Designing a nanobody against a Pantoea HicB-like antitoxin

The target is a HicB-like antitoxin domain-containing protein from a Pantoea toxin-antitoxin system.

Target sequence: MRYPIYIHRTDTGTYSGFVPDIQGCFFAGDTFNKTIEDAASAIDAHVEFTVNEGGRIPVARTFEIYADDPDCQGGTWAYIDVDLSKYDGRSVN

Starting nanobody, numbered sequentially along the chain: QVQLQESGGGLVQAGGSLRLSCAASGNIDDSDYMGWYRQAPGKEREFVAAIVLGVVTYYADSVKGRFTISRDNAKNTVYLQMNSLKPEDTAVYYCASVRLGYWGQGTQVTVSS

Modelled complex:
């Protein structure tokens, strides 16, 4: 599944961001590339937590749904591919 | 290894304020984030607020402008200042580090009309 992520630069020159389709999923890094790596780790942790609690894996949407969101202005969009095959037999809603 | 302890919950009238505290024991690094989640009876747990890198804050739309998250690094404590409380804010509030899998026991906040 491919999740859009939103990344912005902080006041100190580091990066932070979130995954709009996964509430409470945040990440950060000293460089843009490390921030991408941290986002992948954060998504893996949130999906694993959700599944272990018996929840449904959040449905990924396109970043265009969030184009007018005031929280998503002036930064950078990227996509993170997540392999969900290890959760085979679990519902995706 | 890490234990999270919430405090500051209670009963308050609509329009009132409460301040929640979350004290962490163990290693909490500045790159980790701490957050507040809440769950009302019969509803799914929802995100409320988070602080990342000790300074970058995120809020759910339903609480923006009313709630403020902050961190006191000297005390290893995260706070949630809740102002202009509404009956819809009634829930059990959890402090969490979801990345590390740590959750507090929760503190009840009840907002009466």
């Amino acid at each position: 599944m491919r999740y859009p992520i939103y990344i912005h630069r902080t006041d100190t020159g580091t990066y932070s961001g979130f995954v709009p389709d996964i509430q409470g999923c945040f990440f950060a890094g000293d460089t843009f590339n490390k921030t991408i790596e941290d986002a992948a780790s954060a998504i893996d942790a949130h999906v694993e937590f959700t599944v272990n609690e018996g929840g449904r894996i959040p449905v990924a949407r396109t970043f265009e749904i969030y184009a007018d969101d005031p929280d998503c202005q002036g930064g950078t969009w990227a996509y993170i591919d997540v392999d969900l095959s290890k959760y085979d037999g679990r519902s995706v809603n | 290894q890490v234990q999270l302890q919430e405090s500051g919950g209670g009963l308050v009238q609509a329009g009132g304020s409460l301040r929640l505290s979350c004290a962490a024991s163990g290693n909490i690094d500045d790159s980790d984030y701490m957050g507040w989640y809440r769950q009302a009876p019969g509803k799914e747990r929802e995100f409320v607020a988070a602080i990342v890198l000790g300074v970058v804050t995120y809020y759910a739309d339903s609480v923006k402008g009313r709630f403020t998250i902050s961190r006191d690094n000297a005390k290893n404590t995260v706070y949630l200042q809740m102002n202009s409380l509404k009956p819809e804010d009634t829930a059990v509030y959890y402090c969490a580090s979801v990345r590390l899998g740590y959750w507090g026991q929760g503190t009840q906040v009840t907002v009466s009309s």

All structures and binding outcomes here are computed predictions, and none has been checked by experiment.

1. Q: The binder's Y58, in CDR2, hydrogen-bonds to target H8, S16 and the G17 backbone while resting against F18 and F26. What happens with Y58L? A: Predicted binding is sharply reduced, and the complex cannot be modelled reliably. Leucine is hydrophobic but has neither a flat ring nor a hydroxyl, so it probably cannot satisfy this partly aromatic, partly polar site on the target's strands.

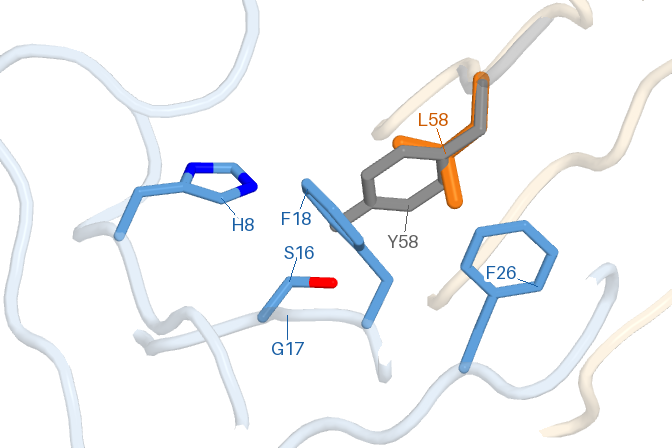
Y58L, laid onto the parent's pose, near target H8, S16, G17, F18 and F26, with the old side chain gray, the new one orange and target residues blue. Dashes in these pictures mark polar contacts in a single prediction; the text counts only contacts that most of the models share.

2. Q: Can lysine, in Y58K, take over the binder tyrosine's hydrogen bonds to target H8, S16 and G17? A: The calculation strongly disfavors it and finds no dependable binding arrangement. Lysine can donate hydrogen bonds, but it is flexible, and placing its charge beside target F18 and F26 likely costs too much in lost hydration.

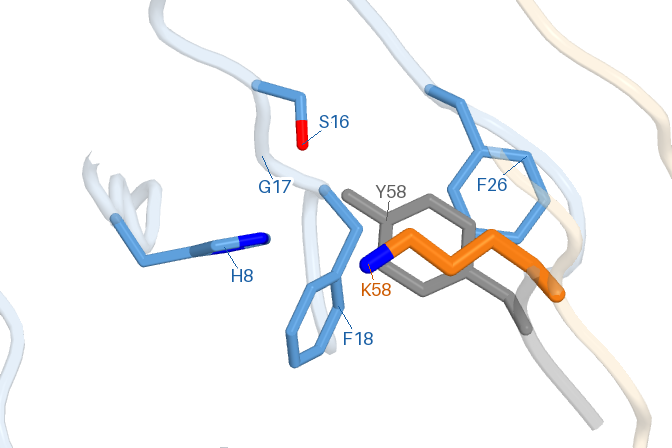
Y58K with target H8, S16, G17, F18 and F26.

3. Q: Arginine has a flat end that can both stack and donate hydrogen bonds. How does Y58R handle the binder tyrosine's polar and aromatic partners? A: It is a far poorer predicted binder, again with an uncertain placement on the target. Arginine's charge and longer reach seem ill matched to a site that suits a neutral ring.

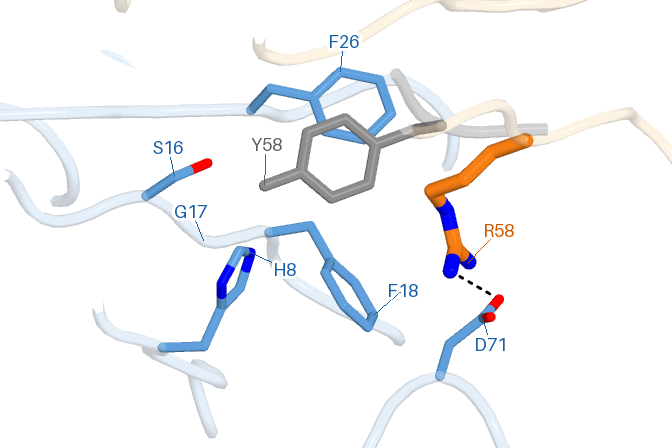
Y58R with target H8, S16, G17, F18, F26 and D71.

4. Q: In CDR1, the binder's Y33 hydrogen-bonds to target H46 and the G24 backbone and lies against F26. What does Y33N do? A: Predicted binding is essentially unchanged, and the starting design remains the parent sequence. N33 still touches target F26 and now hydrogen-bonds to its backbone. That bond may offset those lost, suggesting that the tyrosine's particular bonds are dispensable.

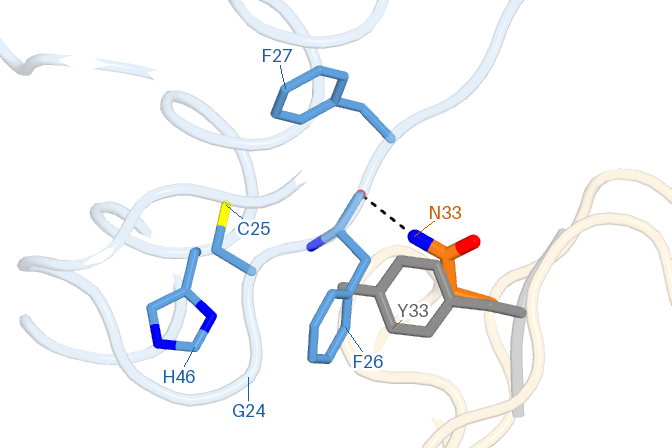
Y33N with target G24, C25, F26, F27 and H46.

5. Q: The binder's Y58 offers a hydroxyl to the patch around target H8, S16 and G17. How does Y58T, which also has one, compare? A: It underperforms badly in silico and yields no trustworthy model of the complex. Threonine holds its hydroxyl close to the backbone, presumably too far from those partners, and has no ring for target F18 and F26.

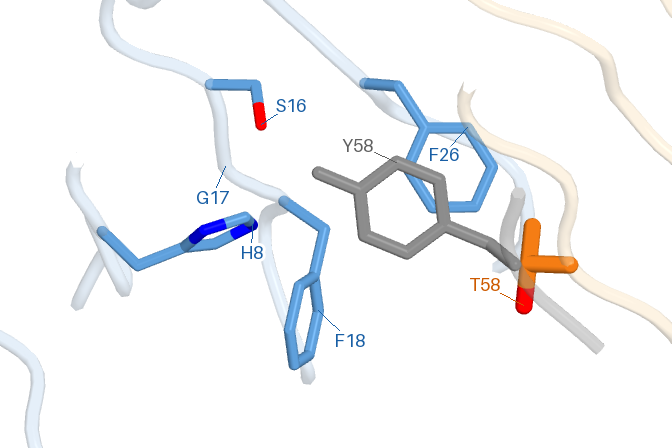
Y58T with target H8, S16, G17, F18 and F26.

6. Q: Y58F keeps the binder ring that meets target F18 and F26 and removes only the hydroxyl. What is the effect? A: Predicted binding falls steeply. F58 retains only the contact with target F26. Binder A50 and V52 also lose F26, and V56 loses target T10. The hydroxyl's bonds therefore appear to hold much of CDR2 in position.

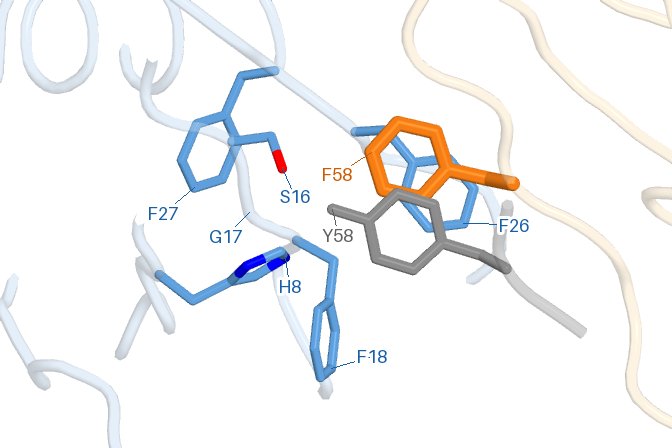
Y58F with target H8, S16, G17, F18, F26 and F27.

7. Q: The binder's V52, in CDR2, sits against target F26. What follows from the longer side chain of V52M? A: This design is a poorer predicted binder, even though M52 spreads over target F26, F27 and A28. The contacts alone do not explain the loss. A compact, branched valine may simply fit better than a flexible chain.

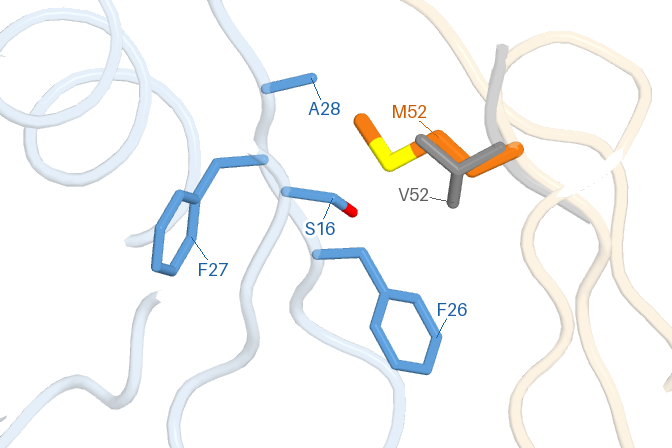
V52M with target S16, F26, F27 and A28.

8. Q: G101, in the binder's CDR3, has no lasting contact with the target. What does G101L do? A: Predicted binding is improved, and this design becomes the parent sequence. L101 makes no lasting contact either. Instead, binder V98 gives up its nonpolar contacts with target H46 and F49 and forms a backbone hydrogen bond to H46, while binder Y37 loses its bond to the target G24 backbone. The benefit is probably indirect, since replacing glycine restricts the shapes a loop can take.

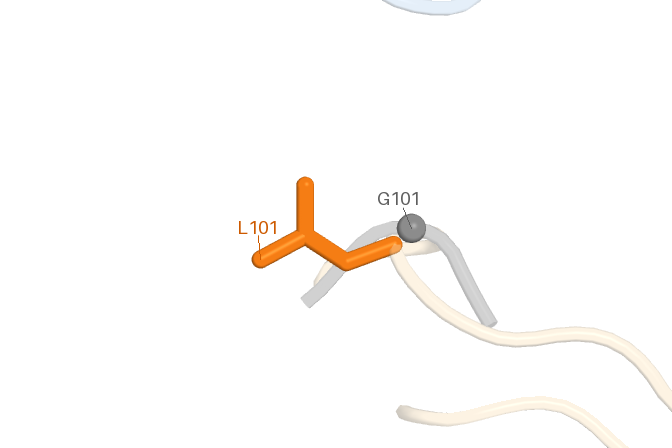
G101L, with no target residue close enough to be drawn.

9. Q: In the new parent sequence, how does V52K affect the binder position that rests on target F26? A: It is heavily disfavored by the calculation. K52 only grazes target A28, binder L53 loses A28, and binder V56 loses target T10 and S16. New hydrogen bonds from binder Y33 to target S16 and from Y37 to the G24 backbone do not compensate. A long, charged chain likely unsettles CDR2 on this nonpolar surface.

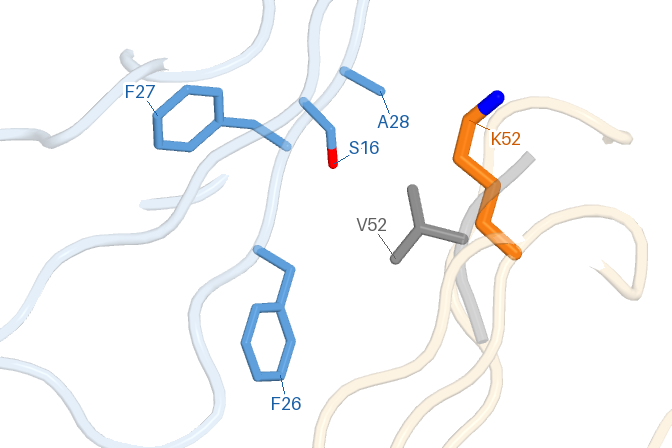
V52K with target S16, F26, F27 and A28.

10. Q: With L101 present, the binder's Y33 only brushes target A28. What comes of removing its hydroxyl with Y33F? A: The design outperforms the parent sequence in silico and takes its place, carrying Y33F/G101L forward. F33 lies against target F27 and A28. The backbone of binder F47 gains a hydrogen bond to target Q23, while V56 loses target S16. Without an unpartnered hydroxyl, the ring can probably settle closer to the strand.

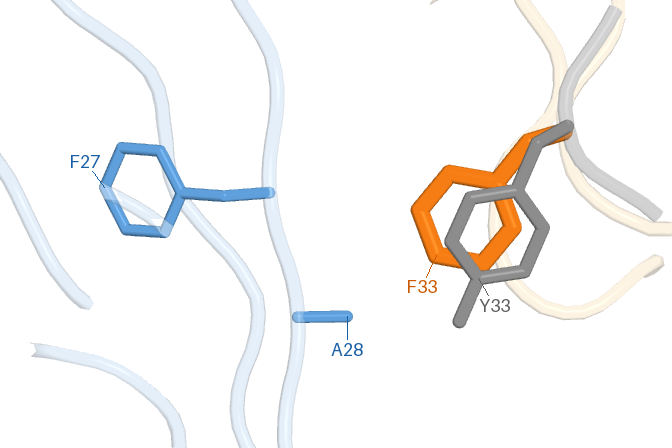
Y33F with target F27 and A28.

11. Q: The binder's V98, in CDR3, now touches target F26 and hydrogen-bonds to H46 through its own backbone. How does V98L fare? A: Predicted binding is about the same, so valine stays. L98 preserves both interactions. Binder F33 gains target F26, and L101 gains H46 and F49, but binder F47, R99 and L100 lose G24, A45 and H46, respectively. These exchanges seem to balance, with either hydrophobic residue serving at 98.

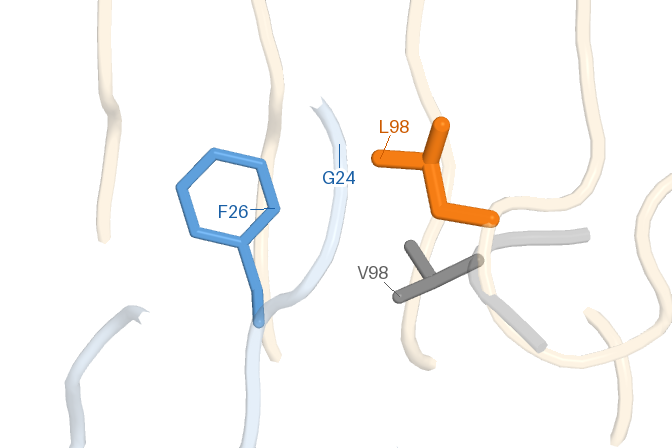
V98L with target G24 and F26.

12. Q: The binder's V56, in CDR2, leans on target T10. What happens with V56P? A: The result is a much poorer predicted binder. P56 touches target H8 instead of T10. Proline removes a backbone NH and restricts the chain's geometry, which may distort the stretch leading into binder Y58.

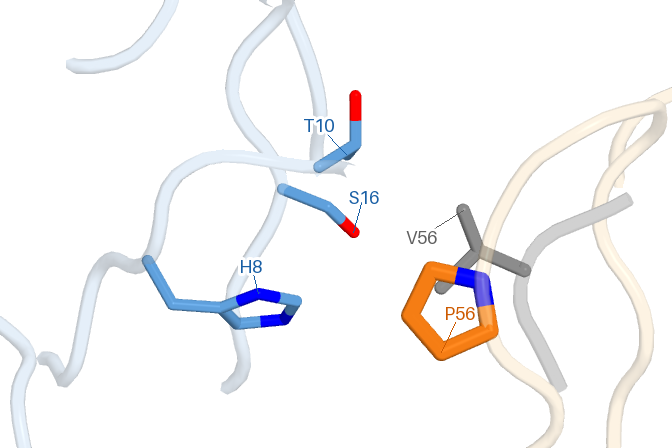
V56P with target H8, T10 and S16.

13. Q: V98N puts a polar residue where the binder touches target F26 and bonds to H46. How does it compare? A: Predicted binding is reduced. N98 keeps no consistent target contact. Binder F33 shifts from target A28 toward F26, and F47 loses its bond to Q23, although binder Y37 and V56 regain target G24 and S16. Since leucine is tolerated, a nonpolar side chain probably helps seat this part of CDR3.

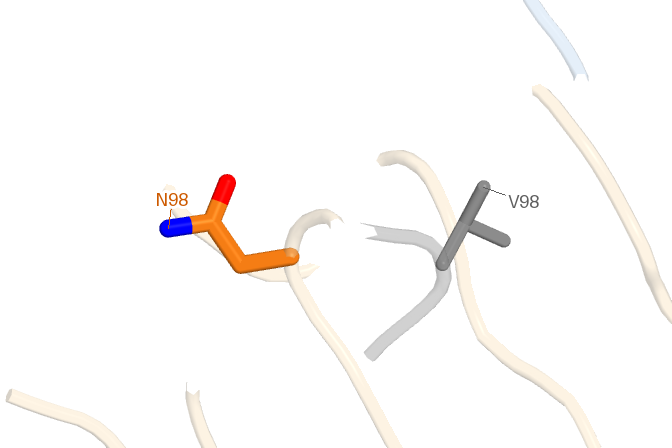
V98N, with the old binder laid onto the new pose and no target residue close enough to be drawn.

14. Q: The binder's R99, in CDR3, forms a salt bridge with target D38, hydrogen-bonds to the F26 backbone and lies along A42 and A45. What does R99G do? A: It underperforms by a wide margin in silico. G99 has only a faint contact with target A45. Binder F33, F47 and V52 also lose interactions, while Y37 and V56 regain target G24 and S16. Arginine apparently ties the target's helix and strand to CDR3, though glycine's flexibility may add to the loss.

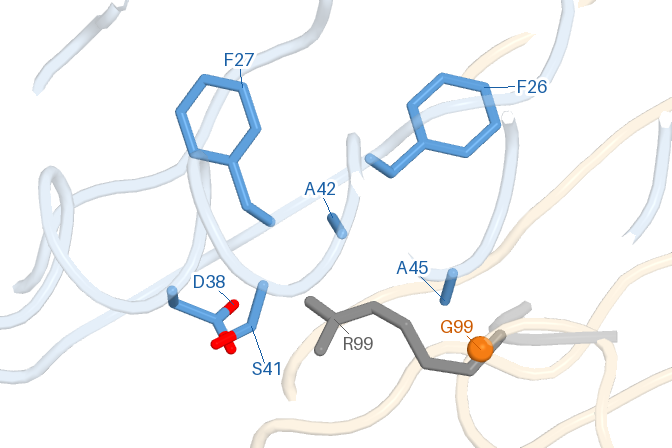
R99G with target F26, F27, D38, S41, A42 and A45.

15. Q: In the Y33F/G101L parent sequence, binder Y58 still bonds to target H8, S16 and G17 and touches F18 and F26. What is the effect of Y58V? A: Predicted binding is greatly reduced, with no reliable docking arrangement. Valine is short and nonpolar, so it likely leaves a gap and strands the polar partners.

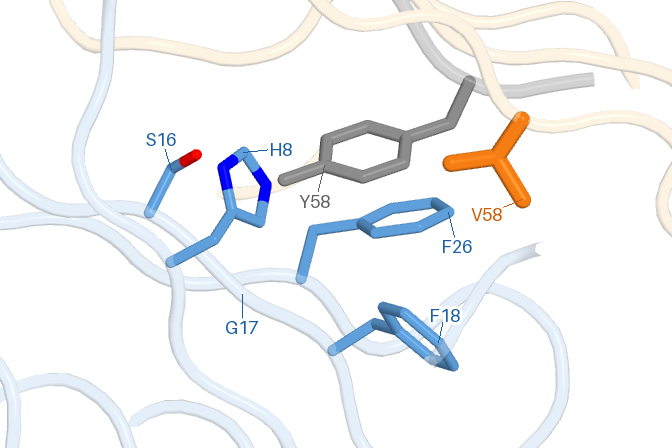
Y58V with target H8, S16, G17, F18 and F26.

16. Q: The binder's G54, in CDR2, has no persistent target contact. What follows from G54S? A: The calculation disfavors the replacement. S54 also stays off the target. Binder V56 gains target S16, and F47 loses its backbone bond to Q23. These shifts offer no clear explanation, but the loop may need a backbone turn that glycine adopts more easily.

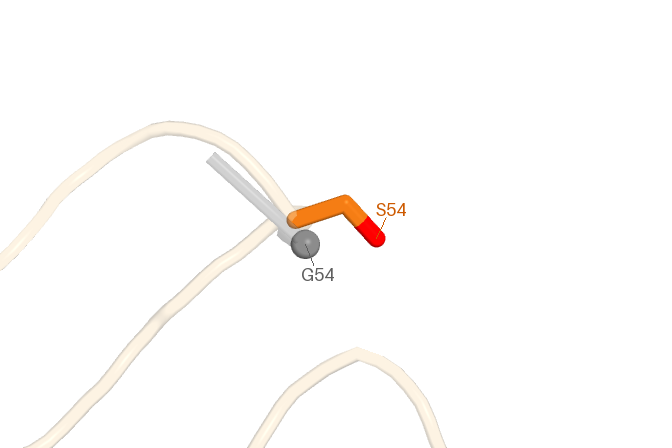
G54S, with no target residue close enough to be drawn.

17. Q: How does isoleucine, in Y58I, do in place of the binder tyrosine that spans target H8, S16, G17, F18 and F26? A: It gives a far poorer predicted binder whose position on the target is uncertain. As with leucine and valine, hydrophobic bulk evidently cannot stand in for a hydroxyl held at the end of a ring.

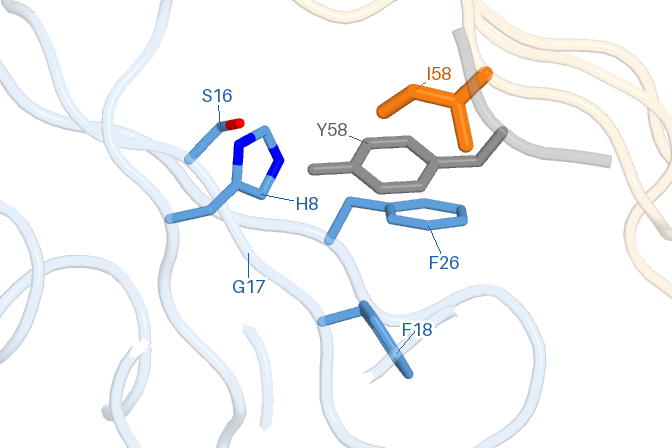
Y58I with target H8, S16, G17, F18 and F26.

18. Q: With F33 and L101 in the binder, what does Y58R make of the tyrosine's site around target H8, S16, G17, F18 and F26? A: Predicted binding is again sharply reduced. This time the complex can be modelled: R58 hydrogen-bonds to target H8 and touches F18 and F26, but misses S16 and G17. Binder F33 gains target F26 and Y37 bonds to G24, while F47 loses its bond to Q23. Reproducing only part of the tyrosine's network appears insufficient.

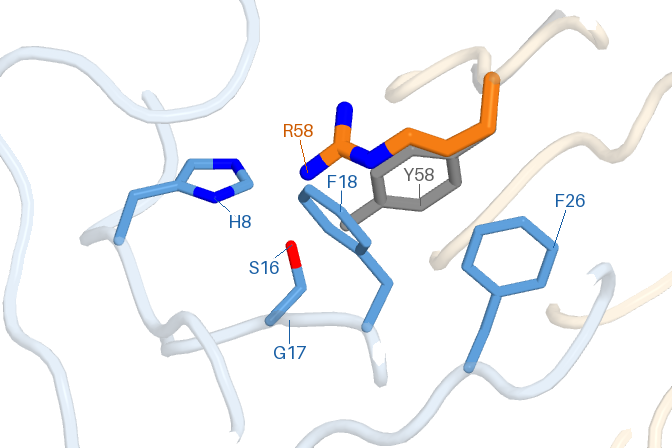
Y58R with target H8, S16, G17, F18 and F26.

19. Q: The binder's F33 covers target F27 and A28. What happens when F33V makes it smaller? A: This design underperforms in silico, so phenylalanine stays. V33 touches target F26 instead, and binder V98 loses its own contact with F26. Valine probably lacks the reach to cover F27 and A28.

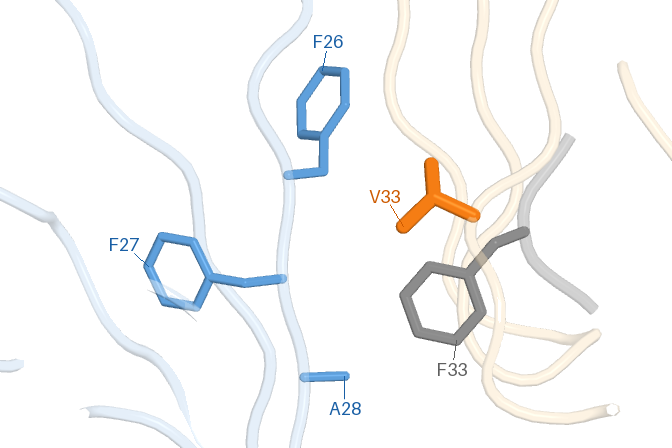
F33V with target F26, F27 and A28.

The best design overall is Y33F/G101L. It is a far better predicted binder than the starting nanobody, and its interface is modelled with confidence.

Final sequence: QVQLQESGGGLVQAGGSLRLSCAASGNIDDSDFMGWYRQAPGKEREFVAAIVLGVVTYYADSVKGRFTISRDNAKNTVYLQMNSLKPEDTAVYYCASVRLLYWGQGTQVTVSS

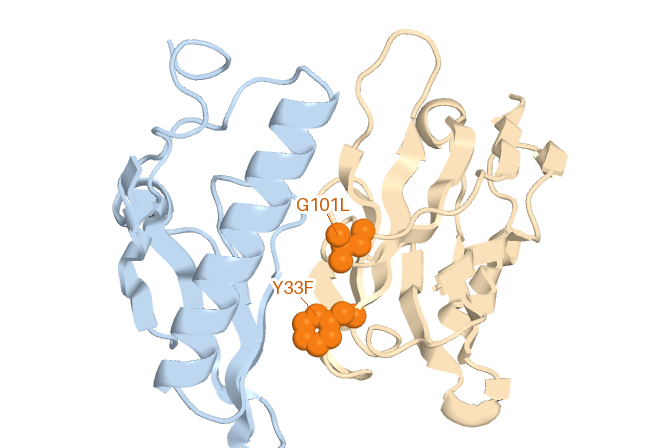
The whole final complex, with the target pale blue, the binder pale orange and the side chains that differ from the start as orange spheres.

What does this target want from a binder? The predictions favor a nonpolar surface around target F26, supplied by binder F47, A50, V52, Y58 and V98, together with precisely placed polar groups. Binder position 58 calls for tyrosine, whose ring meets target F18 and F26 while it hydrogen-bonds to H8, S16 and G17. Position 99 favors arginine, which pairs with target D38 and reaches the F26 backbone, although only glycine is compared with it.

The calculation also prefers phenylalanine at binder position 33, over target F27 and A28, a compact valine at 52, and valine or leucine at 98. Leucine at 101 seems to help by shaping CDR3. Other modelled contacts, not tested by replacement, include binder L53 with target A28, L100 with H46 and F49, W103 with F49, and the salt bridge from K64 to target D71, which also has the like-charged binder D61 nearby.

On these predictions, the binder changes to avoid are replacing Y58, even with phenylalanine, stripping the side chain from R99, and putting a long or charged residue at 52. Serine at 54, proline at 56, asparagine at 98 and valine in place of F33 are disfavored as well.